Shaping a minibinder against the tyrosine recombinase XerD

Let's begin with the surface our binder covers: a patch of helices and neighboring loops on XerD, a tyrosine recombinase from Gammaproteobacteria. Small alanines and serines lie among leucines and valines here, with positively charged arginines nearby. The binder has 69 residues in three helices, and its first helix makes most of the starting contacts.

Here is the target sequence: MQQQDSALIEQFLDALWIERNLAENTLASYRLDLQALAGWLALNNRSLLQAEALDLQAFLAERVEGGYKATSSARLLSAMRRLFQYLNREKMRADDPTALLASPKLPQRLPKDLSEAQVEALLQAPLRRSTVGAA

And here is the starting binder: SREELADTLYGIRVAADATVPFMDLETAEEQREFIEEFKAFARRDGVPPATRRVYNEQIEVFEEALRRR

Folding the sequences together gives this model.
């Protein structure tokens, strides 16, 4: 991990602690997740400020293929989104490389009377189309 | 398989996006309601099996977080 990335991670976590009043366990988990990201980026000759969307996708896919729990990867992704939104907000980056990783916005409450088609349109969940009958 | 990997990654993106709103809710009652809504979301027809597995695992994370409040 590059030394400047260690400093950025700590700066971000301090800001997050002040702004969101998150628990110390959550901040500690985010630190470990972001340190793992920065370490992986350094092996690929990139810093957090240089990370591209494809780098972040590759790292996430590697963890899933390497057998990491999906919930650990979801926590990692949420930490990444907060970090890069912070860096973009503070003008340390001109972009947010996690923007292409966003899912559909979840409603605050899911209406229980919506048709399945309406729910799918709201959430853009992947749906498998089966052609198995003839094949 | 590549299809299962894609379905898993999609579920991970949804689970990550659900985590921030869940953590920003101020009361246990609000968090409990969120969890019930996410359970209903996870049960709907057409959700790929790998995606649904991710949702179910994330529900357990949310329930544990609520118990520790």
């Amino acid at each position: 991990m590059q030394q400047q990335d260690s400093a950025l991670i700590e700066q971000f976590l301090d800001a997050l602690w002040i702004e969101r009043n998150l628990a110390e366990n959550t901040l500690a988990s985010y630190r470990l997740d972001l340190q793992a990201l920065a370490g992986w980026l350094a092996l690929n000759n990139r810093s957090l400020l240089q990370a591209e969307a494809l780098d972040l996708q590759a790292f996430l896919a590697e963890r899933v293929e390497g057998g990491y729990k999906a919930t650990s990867s979801a926590r990692l992704l949420s930490a990444m989104r907060r970090l890069f939104q912070y860096l973009n907000r503070e003008k340390m980056r001109a972009d947010d490389p996690t923007a292409l990783l966003a899912s559909p916005k979840l409603p605050q409450r899911l209406p229980k009377d919506l048709s399945e088609a309406q729910v799918e349109a709201l959430l853009q969940a992947p749906l498998r189309r089966s052609t198995v009958g003839a094949a | 398989s590549r299809e299962e990997l894609a379905d898993t990654l999609y579920g991970i993106r949804v689970a990550a996006d659900a985590t921030v709103p869940f953590m920003d809710l101020e009361t246990a009652e609000e968090q409990r309601e969120f969890i019930e809504e996410f359970k209903a979301f996870a049960r709907r027809d057409g959700v790929p099996p790998a995606t649904r597995r991710v949702y179910n695992e994330q529900i357990e994370v949310f329930e544990e977080a609520l118990r520790r409040r």

Every structure and every shift in binding I describe is a computational prediction, and none is an experimental observation. Each variant is built on the best design so far, which I call the parent.

We start with I12→L in the binder's first helix, which is flagged for a large predicted loss of affinity. In the parent, I12 rests against the target's A70, S73 and A74. With leucine, no reliable bound arrangement emerges. The two side chains are equal in size but branch at different carbons, so I infer that shape matters on this patch.

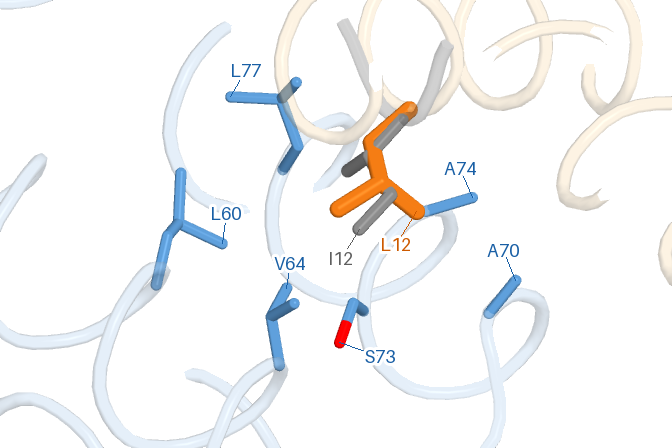
I12→L beside target A70, S73 and A74, with the old side chain gray, the new one orange and target residues blue. Only one of the repeated predictions is pictured each time, with dashes for its possible hydrogen bonds; the text counts only contacts that most of the models share.

Following R44→E, in a binder loop, the target is predicted to be bound better than by the parent. The arginine lies against target V119, whereas the glutamate has no lasting partner, and the binder shifts position. Swapping positive charge for negative may suit a surface bearing several arginines, though no direct contact explains the gain. We carry E44 forward.

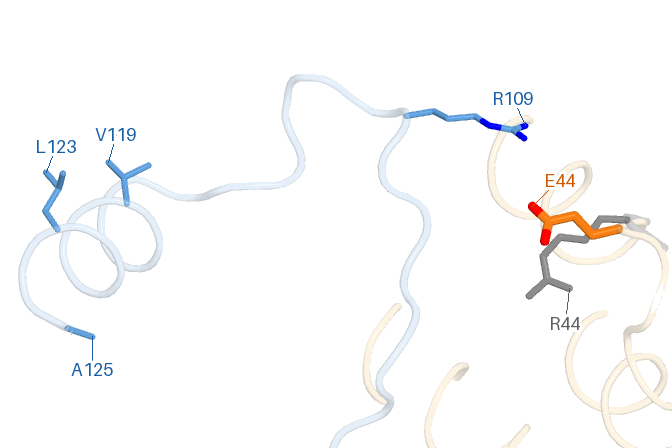
R44→E with target R109, V119, L123 and A125.

Next come E30→K and E37→L in the second helix, with V61→Y in the third, and predicted binding deteriorates sharply. Position 30 has no stable contact either way. E37 touches target R109 and L110 and hydrogen bonds to the L110 backbone. A leucine side chain cannot form that bond, and it meets target P111 and L114 instead. Y61 only grazes target T71, where valine was packed. Binder F34 picks up target L122, but the package is dropped with no single change to blame.

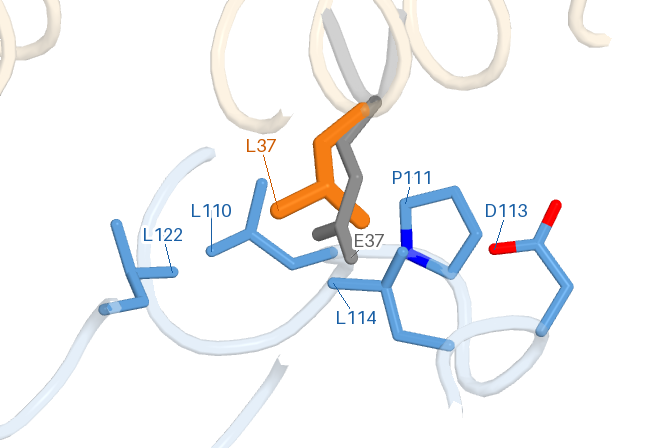
E37→L with target L110, P111 and L114.

Under D17→Y, in the first helix, modeled binding is severely impaired. The aspartate forms a salt bridge with target R81 and hydrogen bonds to both the side chain and backbone of target S103. With tyrosine, the binder cannot be placed with confidence. A bulky, neutral ring is probably hard to fit into this polar site.

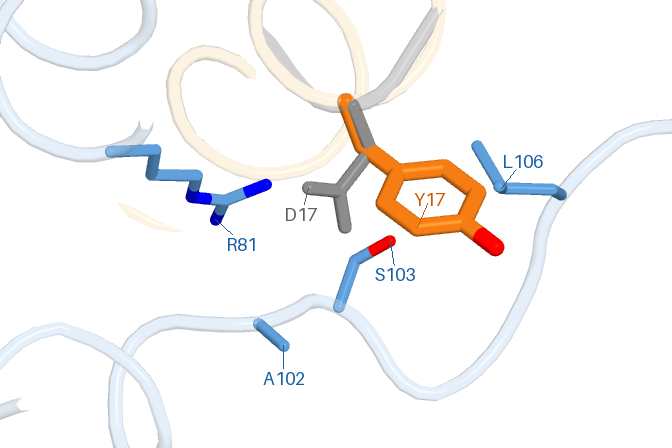
D17→Y with target R81, A102, S103 and L106.

F41→Q, in the second helix, is expected to leave the binder about as potent as its parent. The phenylalanine leans on target P107, while glutamine finds no regular partner. The binder moves, losing the contacts of its V14 with target S103, its D24 with target R82 and its E37 with target L110. The contacts don't explain why this costs so little. We keep the parent.

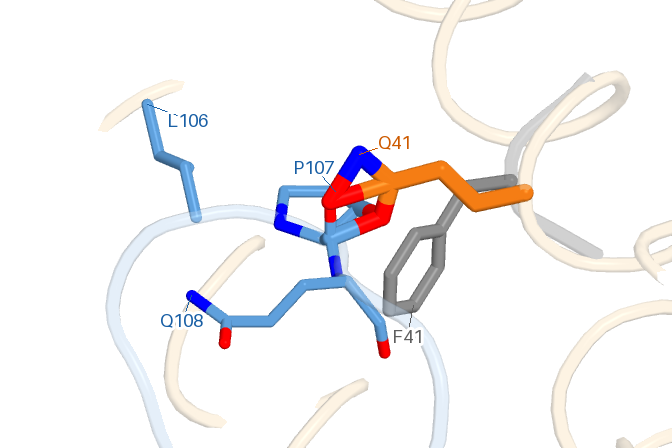
F41→Q with target L106, P107 and Q108.

Now take V20→R in the first helix, with E37→V and A40→F in the second: modeling suggests that they loosen binding greatly. In the parent, V20 touches target R82, E37 bonds to the backbone of target L110, and A40 has no consistent contact. The variant yields no trustworthy complex. Repulsion between the new arginine and target R82 is one possibility, but we cannot separate the three changes.

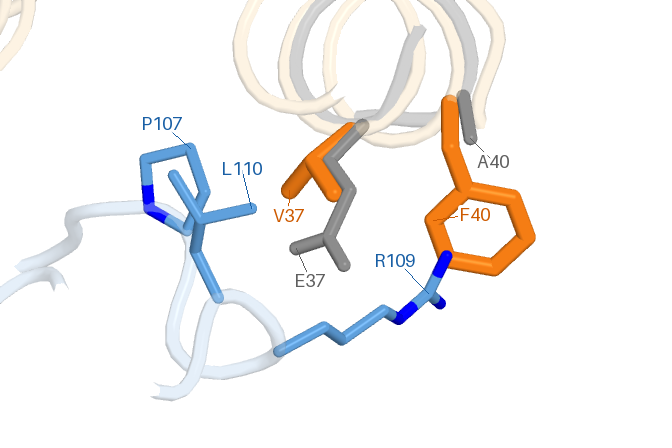
E37→V and A40→F with target P107, R109 and L110.

E30→F, alone in the second helix, draws a flag for a steep fall in computed affinity. The glutamate has no steady hold on the target, yet with phenylalanine there is no convincing way to seat the binder. The contacts offer no explanation.

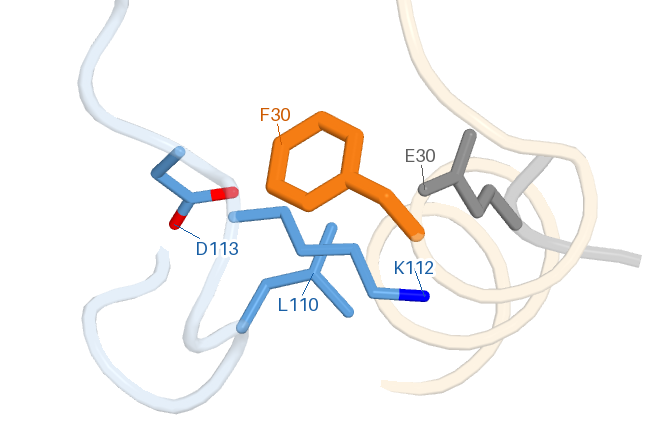
E30→F with target L110, K112 and D113.

After E30→V at the same position, we expect the target to be bound about as well as by the parent. Valine reaches target P111, and binder E37 gains a salt bridge to target R109, with no clear benefit. Losing the charge is evidently tolerable, so phenylalanine's trouble may be its size or shape. E30 stays.

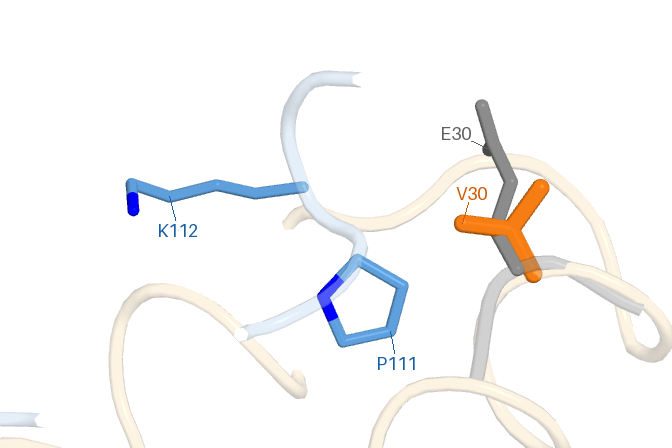
E30→V with target P111 and K112.

Our next entry combines Y10→F and V14→K in the first helix with A40→L in the second, and computed binding falls far below the parent's. Y10 packs against target P104, which F10 scarcely reaches. K14 keeps valine's contact with target S103 and adds a hydrogen bond through its own backbone, while position 40 remains unengaged. The binder shifts, and its E37 leaves target L110. An extra hydrogen bond, then, is no guarantee of a better design.

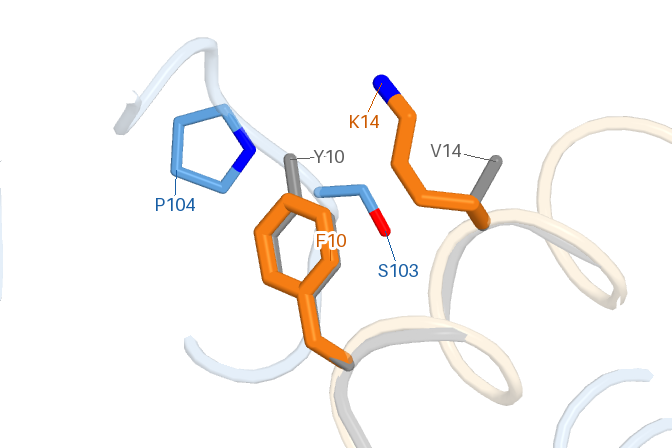
V14→K and Y10→F with target S103 and P104.

With R13→M and D17→E in the first helix and E44→D in the loop, predicted binding is badly impaired. Position 13 keeps target L101 but trades L77 for Q118. E17 retains the salt bridge to target R81 and one hydrogen bond to S103, but loses the bond to that serine's backbone. Position 44 still has no partner, and binder V14 slips off target S103 as the binder moves. Glutamate's extra carbon may disturb the local geometry, though this variant doesn't isolate it.

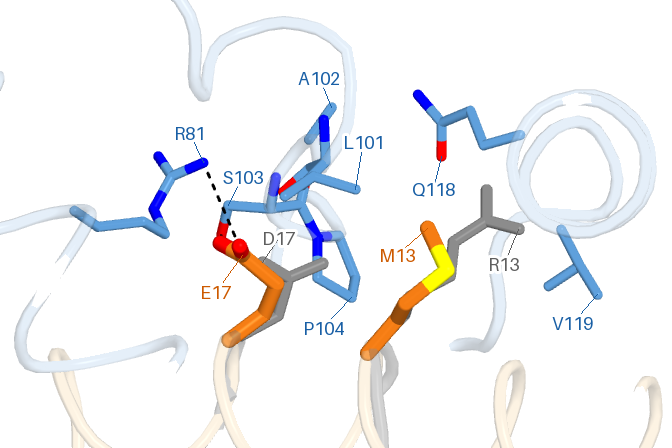
R13→M and D17→E with target R81, L101, S103 and Q118.

T19→I, in the first helix, is predicted to make the binder more potent than its parent. Threonine just brushes target S78, whereas isoleucine settles against both A74 and S78. Both side chains branch next to the backbone, but isoleucine is longer and nonpolar, which plausibly helps it cover these small residues. The binder repositions and its E37 loses target L110, yet this variant becomes the parent.

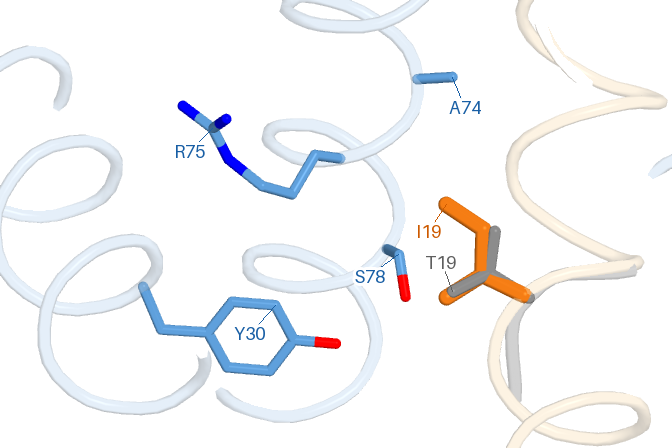
T19→I with target A74, R75 and S78.

For L9→M and I19→K in the first helix, plus E37→N in the second, the modeled complex suggests much looser binding. Methionine keeps leucine's contacts with target L60 and A61. N37 rests on target R109, which glutamate only skimmed, and the backbone of binder A16 gains a hydrogen bond to target S78. But K19 loses target A74 and hardly meets S78. I suspect that lost packing, without being able to clear the other changes.

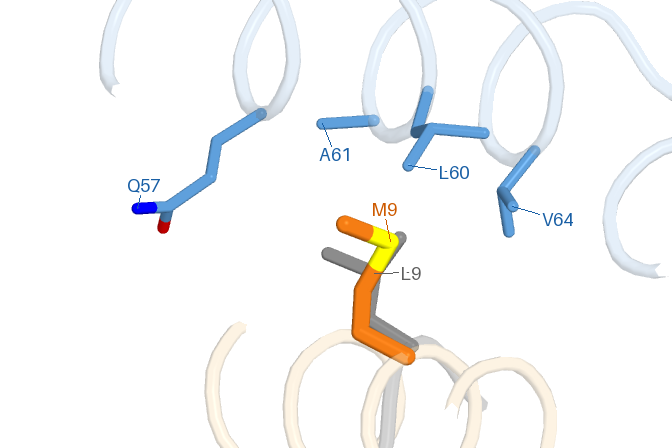
L9→M with target L60, A61 and V64.

L9→A, in the first helix, is flagged for a predicted loss of affinity. Leucine reaches target L60 and A61, while alanine holds on to nothing. The binder shifts, and its T8 parts from target V64. A single methyl group seems too short to span this gap, so we keep L9.

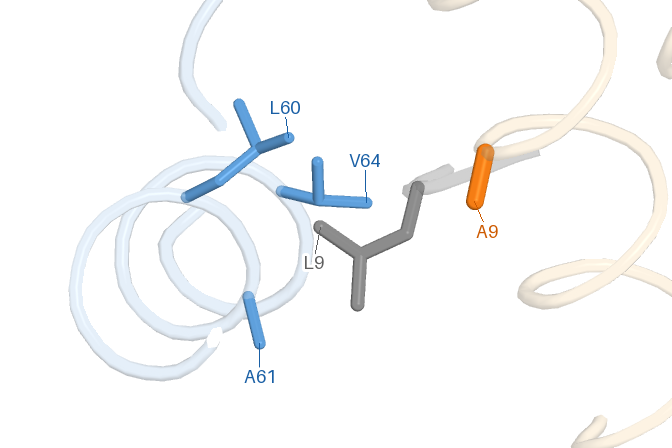
L9→A with target L60, A61 and V64.

Following E37→Q in the second helix, the target is expected to be held about as well as before. In this parent, glutamate only grazes target Q108 and R109. Glutamine lies against R109 and hydrogen bonds to its backbone, and a shift brings binder R13 against target L101. These additions bring no clear advantage, and the parent stands.

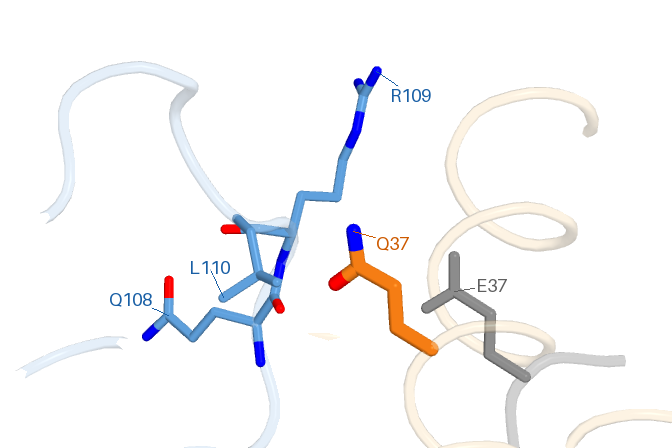
E37→Q with target Q108, R109 and L110.

Now enter R13→I, P21→I and M23→E, all in the first helix, and predicted binding improves on the parent. R13 touches target L77 and bonds to the backbone of L101 and A102, while I13 instead packs against target A102, Q118 and L122. Position 21 goes from no contact to a glancing one with target L106, though removing a proline may steady the helix. M23 has no lasting partner in this parent, but E23 touches target L22, hydrogen bonds to Y30 and forms a salt bridge with R82.

The binder also resettles. Its L9 leaves target L60 and A61 for L122, its Y10 gains target V119, and its T8 loses target V64. All three changes go forward, and the credit belongs to the set.

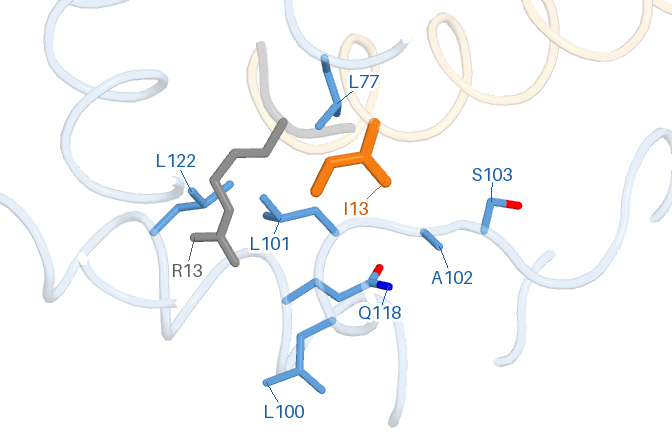
R13→I with target L77, L101, A102, Q118 and L122.

Under D17→R, in the first helix, modeled binding is roughly preserved. The salt bridge to target R81 and the hydrogen bonds to S103 disappear, leaving arginine in faint contact with target S103 and L106, while binder I12 gains target V64. Perhaps a flexible arginine can turn aside where tyrosine could not, although the two were tried in different parents. D17 stays, but we cannot call it indispensable.

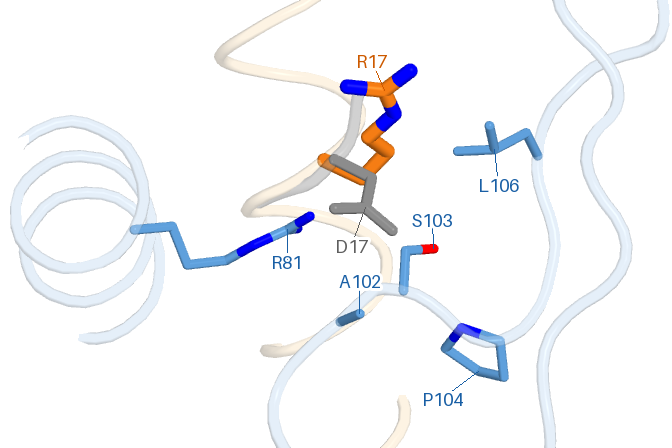
D17→R with target R81, S103 and L106.

A6→V, Y10→A and A16→E, together in the first helix, are predicted to render the binder far less potent. Position 6 loses target L123, and position 10 loses target V119. E16 keeps alanine's contacts with target A74, L77 and S78, adding a hydrogen bond to S78 and a salt bridge to R81. The binder moves so that its L5, T8 and L9 meet target A61, V64 and L60, while its I13 leaves target L122 and its D17 loses part of its hold on S103. Lost hydrophobic packing may outweigh the new polar bonds, but the three effects are entangled.

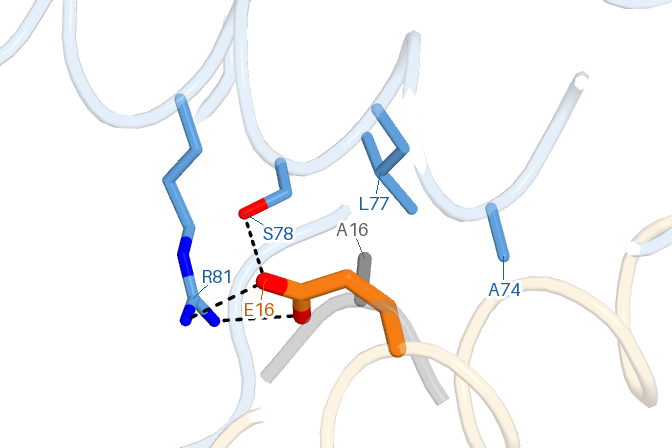
A16→E with target A74, L77, S78 and R81.

The best design overall therefore carries R13→I, T19→I, P21→I, M23→E and R44→E. It is predicted to bind far better than the starting design, with a confidently modeled interface.

Here is its sequence: SREELADTLYGIIVAADAIVIFEDLETAEEQREFIEEFKAFAREDGVPPATRRVYNEQIEVFEEALRRR

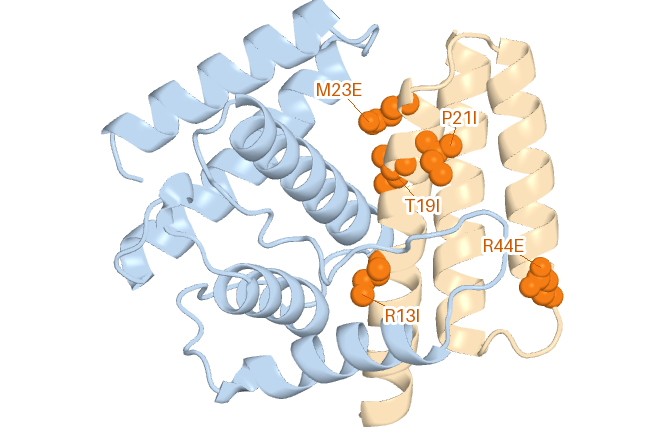
The whole final complex, with the target pale blue, the binder pale orange and side chains that differ from the start as orange spheres.

So what does this target want? The predictions favor a first helix with a closely fitted nonpolar face. That means isoleucines at binder positions 12 and 19, with a small alanine at 16 between them, along the target helix from A70 to S78. Binder L5, A6, L9, Y10 and I13 extend the face over target Q118, V119, L122 and L123, while binder V54, Q58 and V61 add support at target A70 and T71.

Beside that face, the favored design answers arginines with acids: binder E23 pairs with target R82, D24 with target R20 and R82, and the more replaceable D17 with target R81. In the binder's loop, glutamate is preferred to arginine at 44. The predictions argue against leucine at 12, trimming 9 to alanine, and the aromatic rings tried at 17 and 30. More tentatively, since these changes came in groups, they discourage putting charges at 16, 19 or 20, where nonpolar side chains already fit.